Side-chain swaps in a nanobody designed against a haloacid dehalogenase-like hydrolase

The target was a haloacid dehalogenase-like hydrolase from Bacteroidales, possibly a single domain of it. Its sequence was: MHGGATLALAETVAGLGSMILCNPDEFVVGMQVSGNHISSAHEGDTVRAVGTIIHKGRSSHIWNVDVFTSTDKLVSSVRVVNSILKKR

The starting binder was a 124-residue nanobody: QVQLQQSGGGLVQAGGSLRLSCAASGRTGKTVYQGWFRQAPGKEREFVGGIDLRRNKATYADSVRGRFTISRDDAKATVYLQMNSLKPEDTAVYYCATLPRRDEDDRLKVELIWGQGTQVTVSS

The two are predicted to dock like this:
């Protein structure tokens, strides 16, 4: 698995995590993604993605998303910053 | 312990249609999202679409917008992916996914839970 693909997966997990935390009249916008690619996963491996909230603010969330192989080897560790906006 | 059971795949000619099903069972709890991903041979798993169950709002990847539609049957805890105007490029294993909330200590944790996968093959 390439580093870009793990960043995209991490953004998805963090975005969905923020959506879970938001009120119905709020929505999530990604602001920043930064990650470290630690090791490789085999093509076809079903990776595990675990998101942990680091900071839950009124208008922003910071997530850490770790991506592991199916055998729990760390592939990537990704920091994601989301903005939380109000709908009208 | 949420489990996702998929059905509905198969072989279809280009231009055809299929409907995939994703039924949640076990500790379905307060699941507020179900999504669909796909993985073609030699490619990474990519987002296809998903539905925010609280807001009843679906979003789609650009490559399928206008051709795929997500719907739901809450009584059966099932989400559907209706795939129309299928192209050979849509050939992949399709996975449904959910993101159950799990609180540990003083932190929210989430982990993507995958269904078993359903093969969709679109012949030209």
């Amino acid at each position: 698995m390439h580093g870009g693909a793990t960043l995209a997966l991490a953004e998805t997990v963090a975005g969905l995590g923020s959506m879970i935390l938001c009120n119905p009249d709020e929505f999530v916008v990604g602001m920043q993604v930064s990650g470290n690619h630690i090791s490789s996963a085999h093509e076809g491996d079903t990776v595990r993605a675990v998101g942990t909230i680091i900071h839950k603010g009124r208008s922003s969330h910071i997530w850490n998303v770790d991506v592991f192989t199916s055998t729990d080897k760390l592939v990537s560790s990704v920091r994601v910053v989301n903005s939380i906006l109000k709908k009208r | 312990q949420v489990q996702l059971q998929q059905s509905g795949g198969g072989l279809v000619q280009a231009g055809g249609s299929l409907r995939l099903s994703c039924a949640a069972s076990g500790r379905t709890g307060k699941t507020v999202y179900q999504g669909w991903f796909r993985q073609a041979p030699g490619k990474e798993r990519e987002f296809v679409g998903g539905i925010d169950l609280r807001r009843n709002k679906a979003t789609y990847a650009d490559s399928v917008r206008g051709r795929f539609t997500i719907s739901r049957d809450d009584a059966k805890a099932t989400v559907y992916l209706q795939m129309n105007s299928l192209k050979p490029e849509d050939t992949a294993v399709y996975y449904c996914a959910t993101l159950p909330r799990r609180d540990e200590d003083d932190r929210l944790k989430v982990e993507l839970i995958w269904g078993q996968g359903t093969q969709v093959t679109v012949s030209s």

The site comprised a helical face bearing Leu16, Met19, Ile20 and Leu21, a strand running from Arg48 to Ile54, and nearby loops. Numbering is sequential along each chain and follows no antibody scheme. All structures and binding effects were predicted, and none were measured. Each variant was compared with the parent, the best design up to that point. Swapped residues belong to the binder, and their contact partners to the target.

Variant 1 combined Lys109 to Gly and Glu111 to Asp in CDR3. Both old residues lay against target Val50, with the lysine also touching Thr52 and the glutamate forming a salt bridge to Arg48. Given these swaps, the binder was predicted to bind far worse. No reliable pose emerged. Glycine may have loosened the segment, or the shorter acid may have fallen short of Arg48.

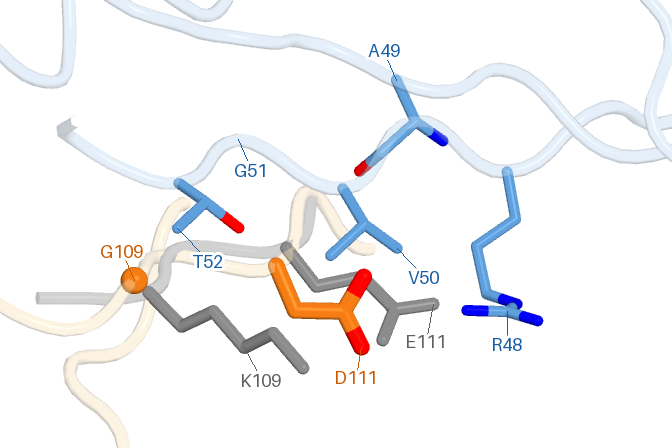
Glu111 to Asp and Lys109 to Gly beside target Arg48 through Thr52, with old side chains gray, new ones orange and target residues blue. In every panel, a dashed line is a polar contact in that particular model; the text counts only contacts that most of the models share.

Variant 2 paired Gly29 to Asp in CDR1 with Leu108 to Gln in CDR3. Gly29 had no stable contact, while Leu108 touched target Leu21, Ile53 and Trp63. Predicted engagement remained about steady, and the parent stayed. Asp29 found no partner. Gln108 lost Trp63 but preserved a main-chain hydrogen bond with Ile53, which perhaps mattered more than the side chain.

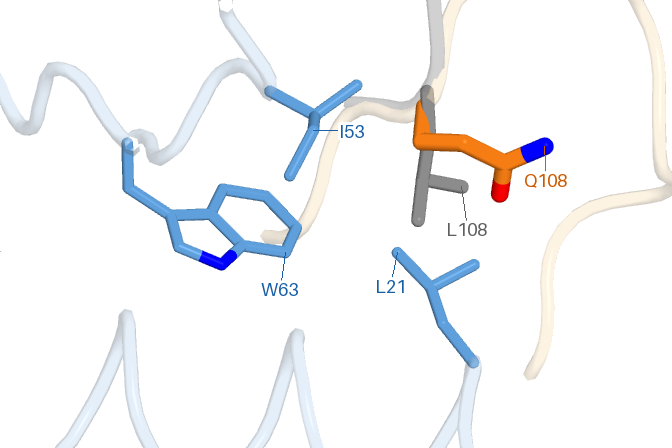
Leu108 to Gln near target Leu21, Ile53 and Trp63.

Variant 3 changed Tyr33 to Trp in CDR1, where the tyrosine rested on target Leu16 and Met19. It was a keeper, predicted to bind better, and became the parent. Tryptophan touched the same residues, and its larger ring probably covered this nonpolar patch more fully. Binder Trp114 also gained a hydrogen bond to the Val47 backbone.

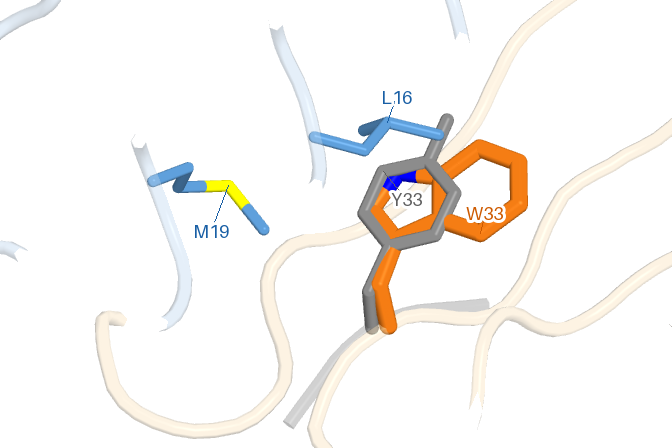
Tyr33 to Trp near target Leu16 and Met19.

Variant 4 combined Val32 to Ala in CDR1 with Arg101 to Leu in CDR3. The valine packed against target Ile20, which the arginine only grazed. With both swaps, the binder was expected to bind better, and it became the parent. Ala32 still touched Ile20, and Leu101 reached Leu21. Replacing a charge with a hydrocarbon plausibly suited this surface, though neither swap was tested alone.

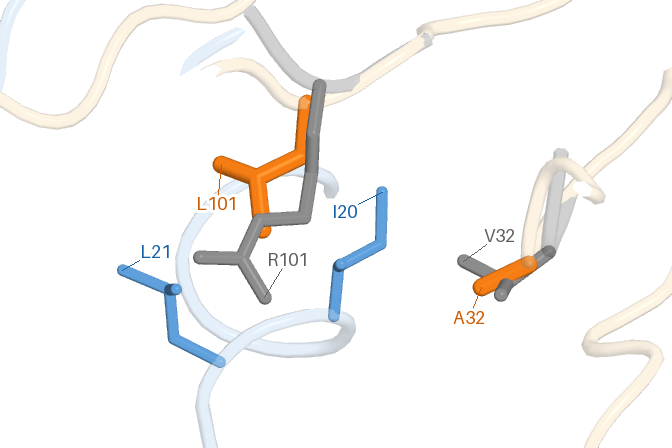
Val32 to Ala and Arg101 to Leu near target Ile20 and Leu21.

Variant 5 joined Asp52 to Phe in CDR2 with Leu108 to Gln. The aspartate touched target Met19, and the leucine Leu21 and Ile53. Modelled engagement hardly moved, and neither swap was retained. Phe52 spread across Leu16, Met19 and Ile20, while Gln108 traded its packing for a hydrogen bond to Lys56. Binder Arg54 lost its bonds to the helix backbone, so gains and losses may have cancelled.

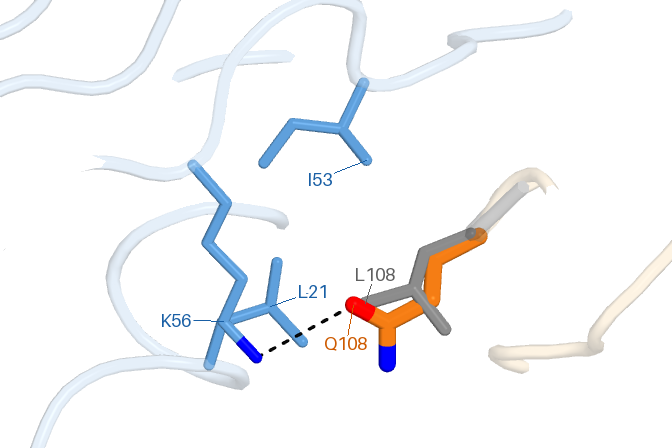
Leu108 to Gln near target Leu21, Ile53 and Lys56.

Variant 6 carried Leu99 to Phe and Lys109 to Tyr, both in CDR3. Leu99 sat on target Leu16 and Ile20, and Lys109 on Thr52. The variant was dropped, with much poorer predicted binding. Tyr109 kept Thr52, but Phe99 exchanged Ile20 for Val13, suggesting that the ring fitted the leucine's space badly.

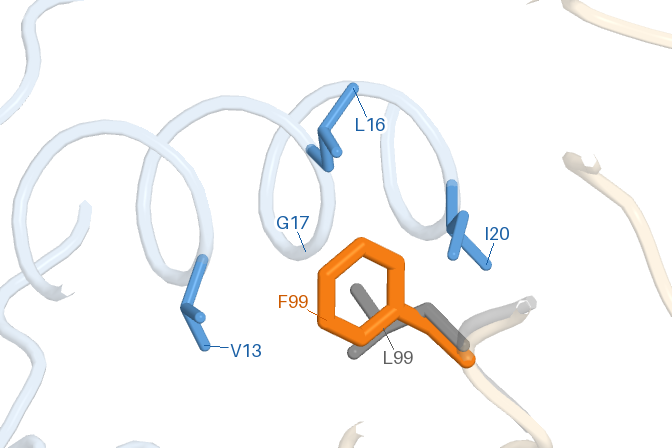
Leu99 to Phe near target Val13, Leu16, Gly17 and Ile20.

Variant 7 introduced Asp52 to Pro and Val110 to Pro. Asp52 touched target Met19, while Val110, in CDR3, met Gly51 and Trp63 and paired with the Gly51 backbone. Given these prolines, the binder was expected to bind far worse. Pro52 lost steady contact, and neighboring binder arginines lost bonds to the helix. Pro110 kept its partners and added Val13. Proline restricts the backbone and lacks an amide hydrogen, so either swap could have strained the fit.

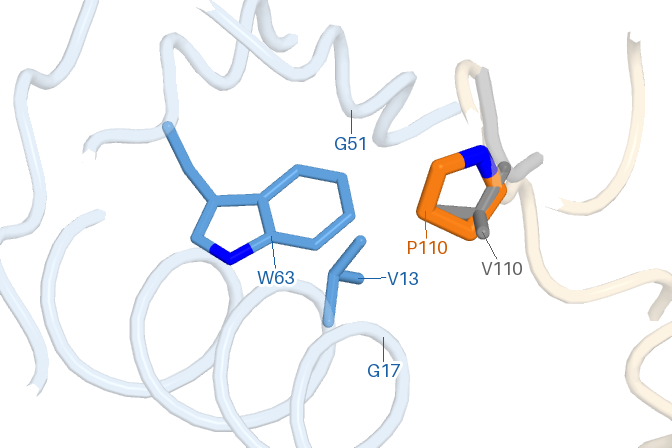
Val110 to Pro near target Val13, Gly17, Gly51 and Trp63.

Variant 8 changed only Leu108 to Pro, at a position touching target Leu21 and Ile53. Predicted engagement held roughly level, leaving the parent in place. Proline kept both contacts and the main-chain bond to Ile53, presumably through its carbonyl oxygen.

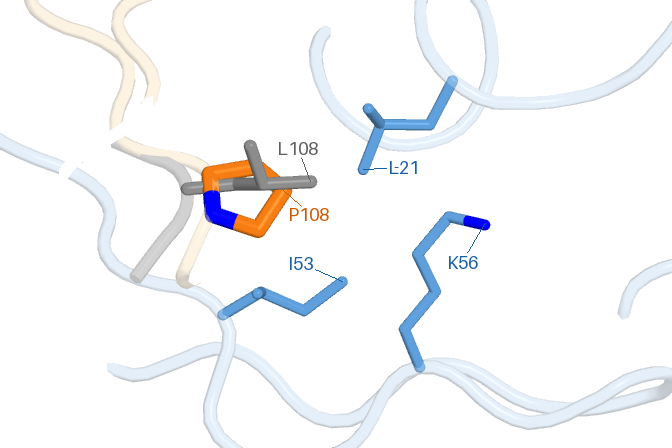
Leu108 to Pro near target Leu21, Ile53 and Lys56.

Variant 9 paired Asp52 to Phe with Asp103 to Arg in CDR3. Asp52 lay against target Met19, and Asp103 had no lasting contact. This variant bound better in the model and was kept as the parent. Phe52 again covered Leu16, Met19 and Ile20, and binder Trp33 shifted from Met19 to Ile20. Arg103 made no steady contact. Aromatic packing was a plausible benefit, but Phe52 had brought no net gain in variant 5, so it could not be credited alone.

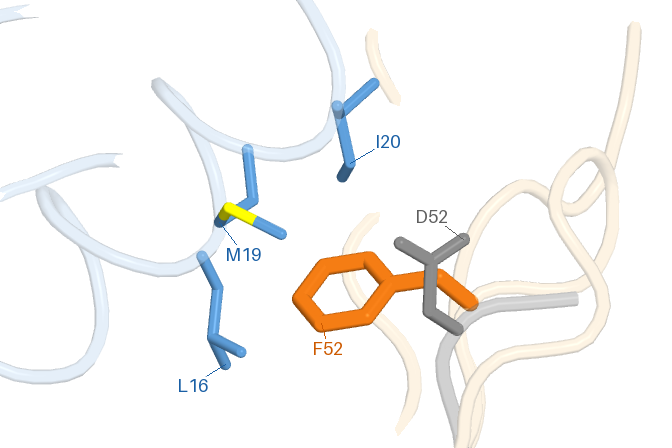
Asp52 to Phe near target Leu16, Met19 and Ile20.

Variant 10 combined Phe52 to Arg with Arg107 to Leu in CDR3. Besides the helix contacts of Phe52, this put in play those of Arg107, which touched target Thr52 and hydrogen-bonded to the Ile54 backbone. With these swaps, the binder was predicted to bind worse. Arg52 bonded to the Met19 backbone but left Leu16 and Ile20, probably a poor exchange on a nonpolar face. Leu107 retained only Thr52.

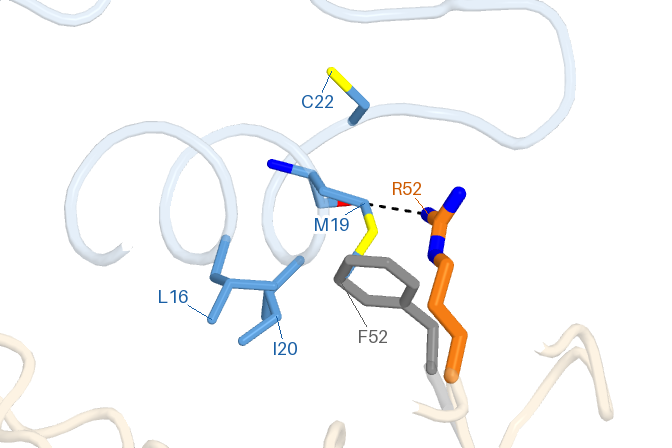
Phe52 to Arg near target Leu16, Met19, Ile20 and Cys22.

Variant 11 carried Trp33 to Gln and Phe52 to Val. Both rings lay on target Leu16 and Ile20, with Phe52 also on Met19. Computed engagement faded. Gln33 kept its partners, but Val52 reached only Met19, and binder Arg55 lost backbone bonds to Met19 and Cys22. The smaller side chains likely buried less of the helix.

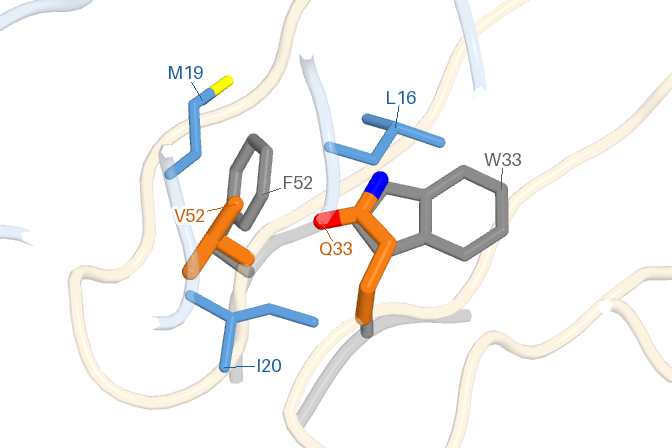
Phe52 to Val and Trp33 to Gln near target Leu16, Met19 and Ile20.

Variant 12 joined Leu108 to His with Lys109 to Gln, replacing residues that touched target Ile53 and Thr52, respectively. It was discarded, with weaker predicted binding. His108 added Leu21, and Gln109 met Val50 and hydrogen-bonded to Thr52, while binder Arg107 lost its bond to Ile54. These contacts did not clearly explain the decline.

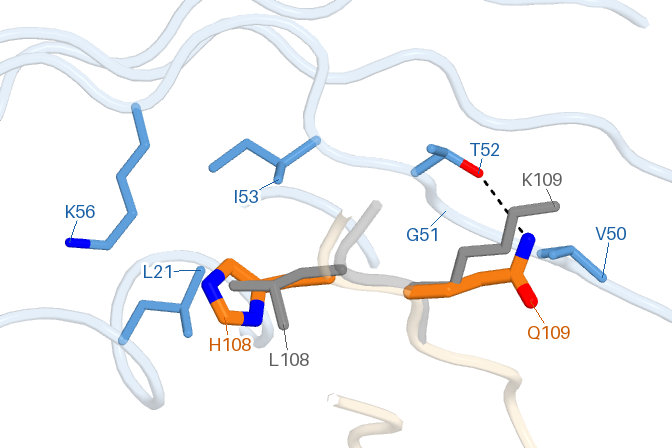
Leu108 to His and Lys109 to Gln near target Leu21, Val50 through Ile53, and Lys56.

Variant 13 changed Leu99 to Ile, at the position resting on target Leu16 and Ile20. Given this swap alone, the binder was expected to bind far worse. Isoleucine kept both partners, yet binder Trp33 lost Ile20 and binder Leu101 lost Leu21. Branching closer to the backbone may have displaced these neighbors, implying that shape mattered here as well as hydrophobicity.

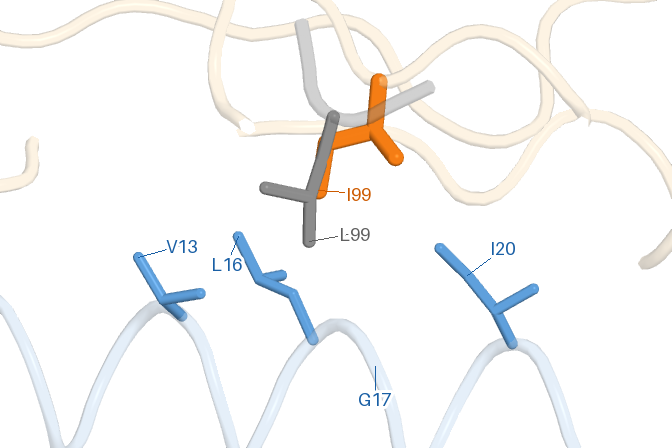
Leu99 to Ile near target Val13, Leu16, Gly17 and Ile20.

Variant 14 paired Trp33 to Tyr with Phe52 to Asn, altering the rings that together covered target Leu16, Met19 and Ile20. Predicted engagement fell sharply. Tyr33 touched all of these, but Asn52 merely brushed Met19. Tyrosine had already scored below tryptophan, and the small polar asparagine probably compounded the loss.

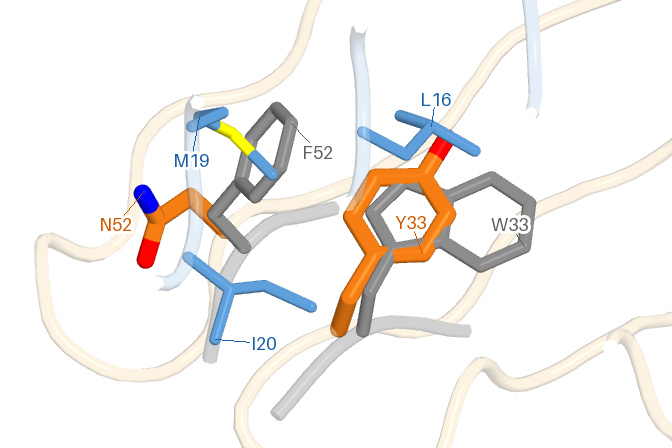
Trp33 to Tyr and Phe52 to Asn near target Leu16, Met19 and Ile20.

Variant 15 changed Arg107 to Glu, reversing a charge that contacted target Thr52 and the Ile54 backbone. The prediction showed no real gain or loss, and the parent stayed. Glutamate kept Thr52 without the Ile54 bond, so neither that bond nor the positive charge appeared essential.

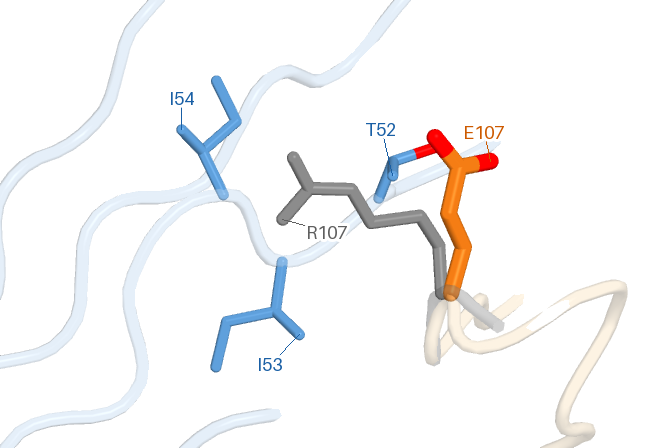
Arg107 to Glu near target Thr52, Ile53 and Ile54.

Variant 16 combined Leu99 to Phe with Leu112 to Met in CDR3. Leu99 touched target Leu16 and Ile20, while Leu112 packed against Val13 and paired with the Ala49 backbone. With these swaps, the binder was predicted to bind far worse. Phe99 added Val13 and Gly17, but binder Trp33 and Leu101 lost the same contacts as with Ile99, suggesting crowding. Met112 only skimmed Leu16 and Ala49, and the backbone pairing was gone.

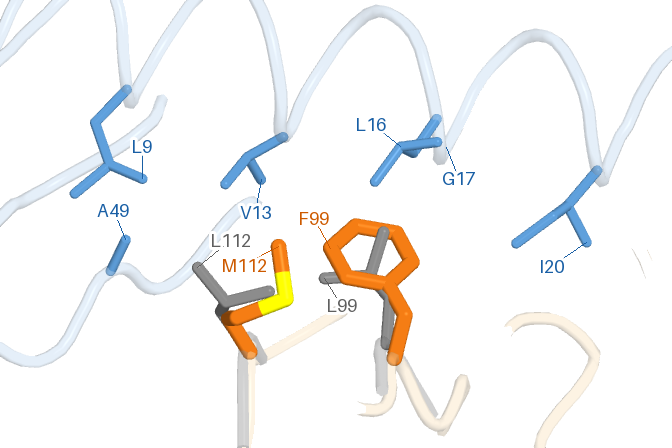
Leu99 to Phe and Leu112 to Met near target Leu9, Val13, Leu16, Gly17, Ile20 and Ala49.

Variant 17 carried Ala32 to Val and Leu108 to Ile, at positions touching target Ile20 and Ile53, respectively. Modelled engagement was essentially unchanged, and the parent stayed. Val32 kept Ile20, and Ile108 added Leu21. The apparent tolerance for valine hinted, without proving, that Leu101 had mattered more in variant 4.

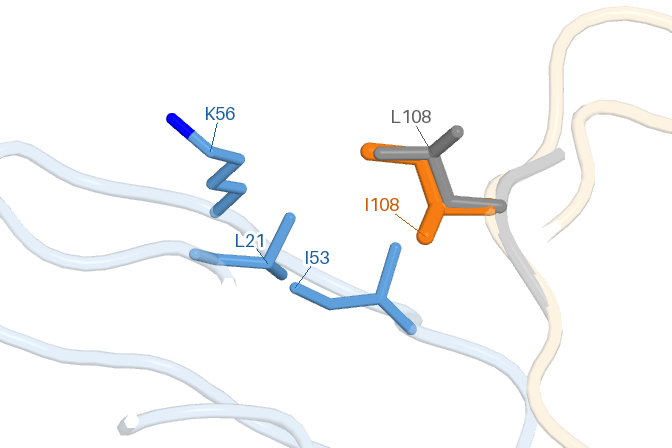
Leu108 to Ile near target Leu21, Ile53 and Lys56.

Variant 18 paired Arg107 to Ile with Val110 to Thr. Arg107 contacted target Thr52 and Ile54, and Val110 lay on Gly51 and Trp63. The variant was dropped, as it was predicted to bind worse. Ile107 scarcely reached Thr52. Thr110 preserved the valine's contacts, but its hydroxyl may have been unfavorable in a nonpolar setting.

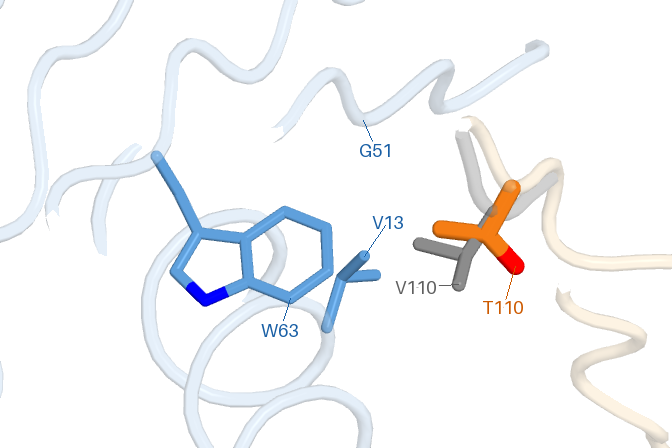
Val110 to Thr near target Val13, Gly51 and Trp63.

Variant 19 joined Arg107 to Gln with Leu108 to Ile, replacing residues that contacted target Thr52, Ile53 and Ile54. Given both, the binder was expected to bind about as before, and neither was retained. Gln107 kept Thr52 but not Ile54, and Ile108 added Leu21 while preserving the Ile53 backbone bond, consistent with earlier tolerance at these positions.

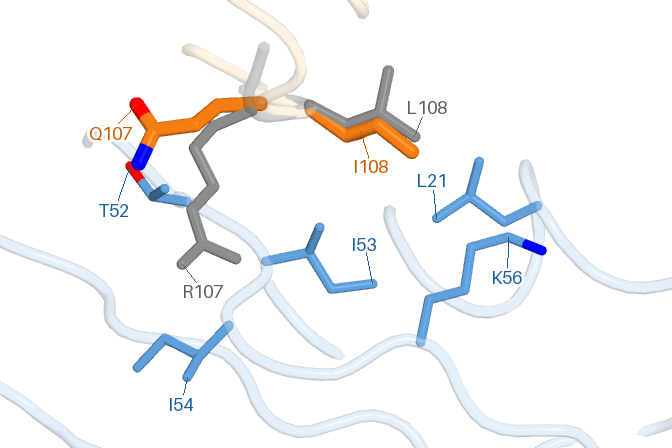
Leu108 to Ile and Arg107 to Gln near target Leu21, Thr52, Ile53, Ile54 and Lys56.

The best design was variant 9, which carried Val32 to Ala, Tyr33 to Trp, Asp52 to Phe, Arg101 to Leu and Asp103 to Arg. It had a confidently modelled interface and was predicted to bind far better than the start. Its sequence was: QVQLQQSGGGLVQAGGSLRLSCAASGRTGKTAWQGWFRQAPGKEREFVGGIFLRRNKATYADSVRGRFTISRDDAKATVYLQMNSLKPEDTAVYYCATLPLRREDDRLKVELIWGQGTQVTVSS

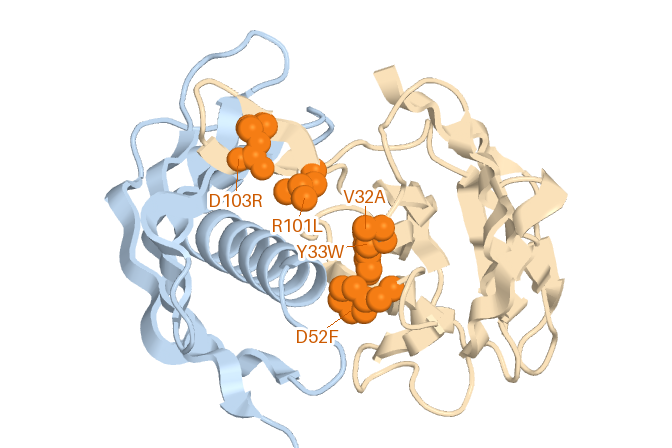
The whole final complex, with the target pale blue, the binder pale orange and side chains differing from the start shown as orange spheres.

Overall, the predictions favored nonpolar coverage of target Leu16, Met19, Ile20 and Leu21, supplied by binder Trp33, Phe52, Leu99 and Leu101. Variants that replaced the ring at 33 or 52 with smaller or polar residues fared worse, as did every variant that altered Leu99, even to isoleucine.

Along the target strand, the predictions favored keeping binder Val110 and Leu112, with their backbone bonds to Gly51 and Ala49, together with Lys109 on Thr52 and Glu111 on Arg48. Swaps at these positions always accompanied poorer predicted binding, although none was tested alone. Binder position 107 accepted glutamate or glutamine, and 108 accepted glutamine, proline or isoleucine, without net benefit. The changes to avoid were those that uncovered the helix, reshaped position 99 or disturbed the stretch from 109 to 112.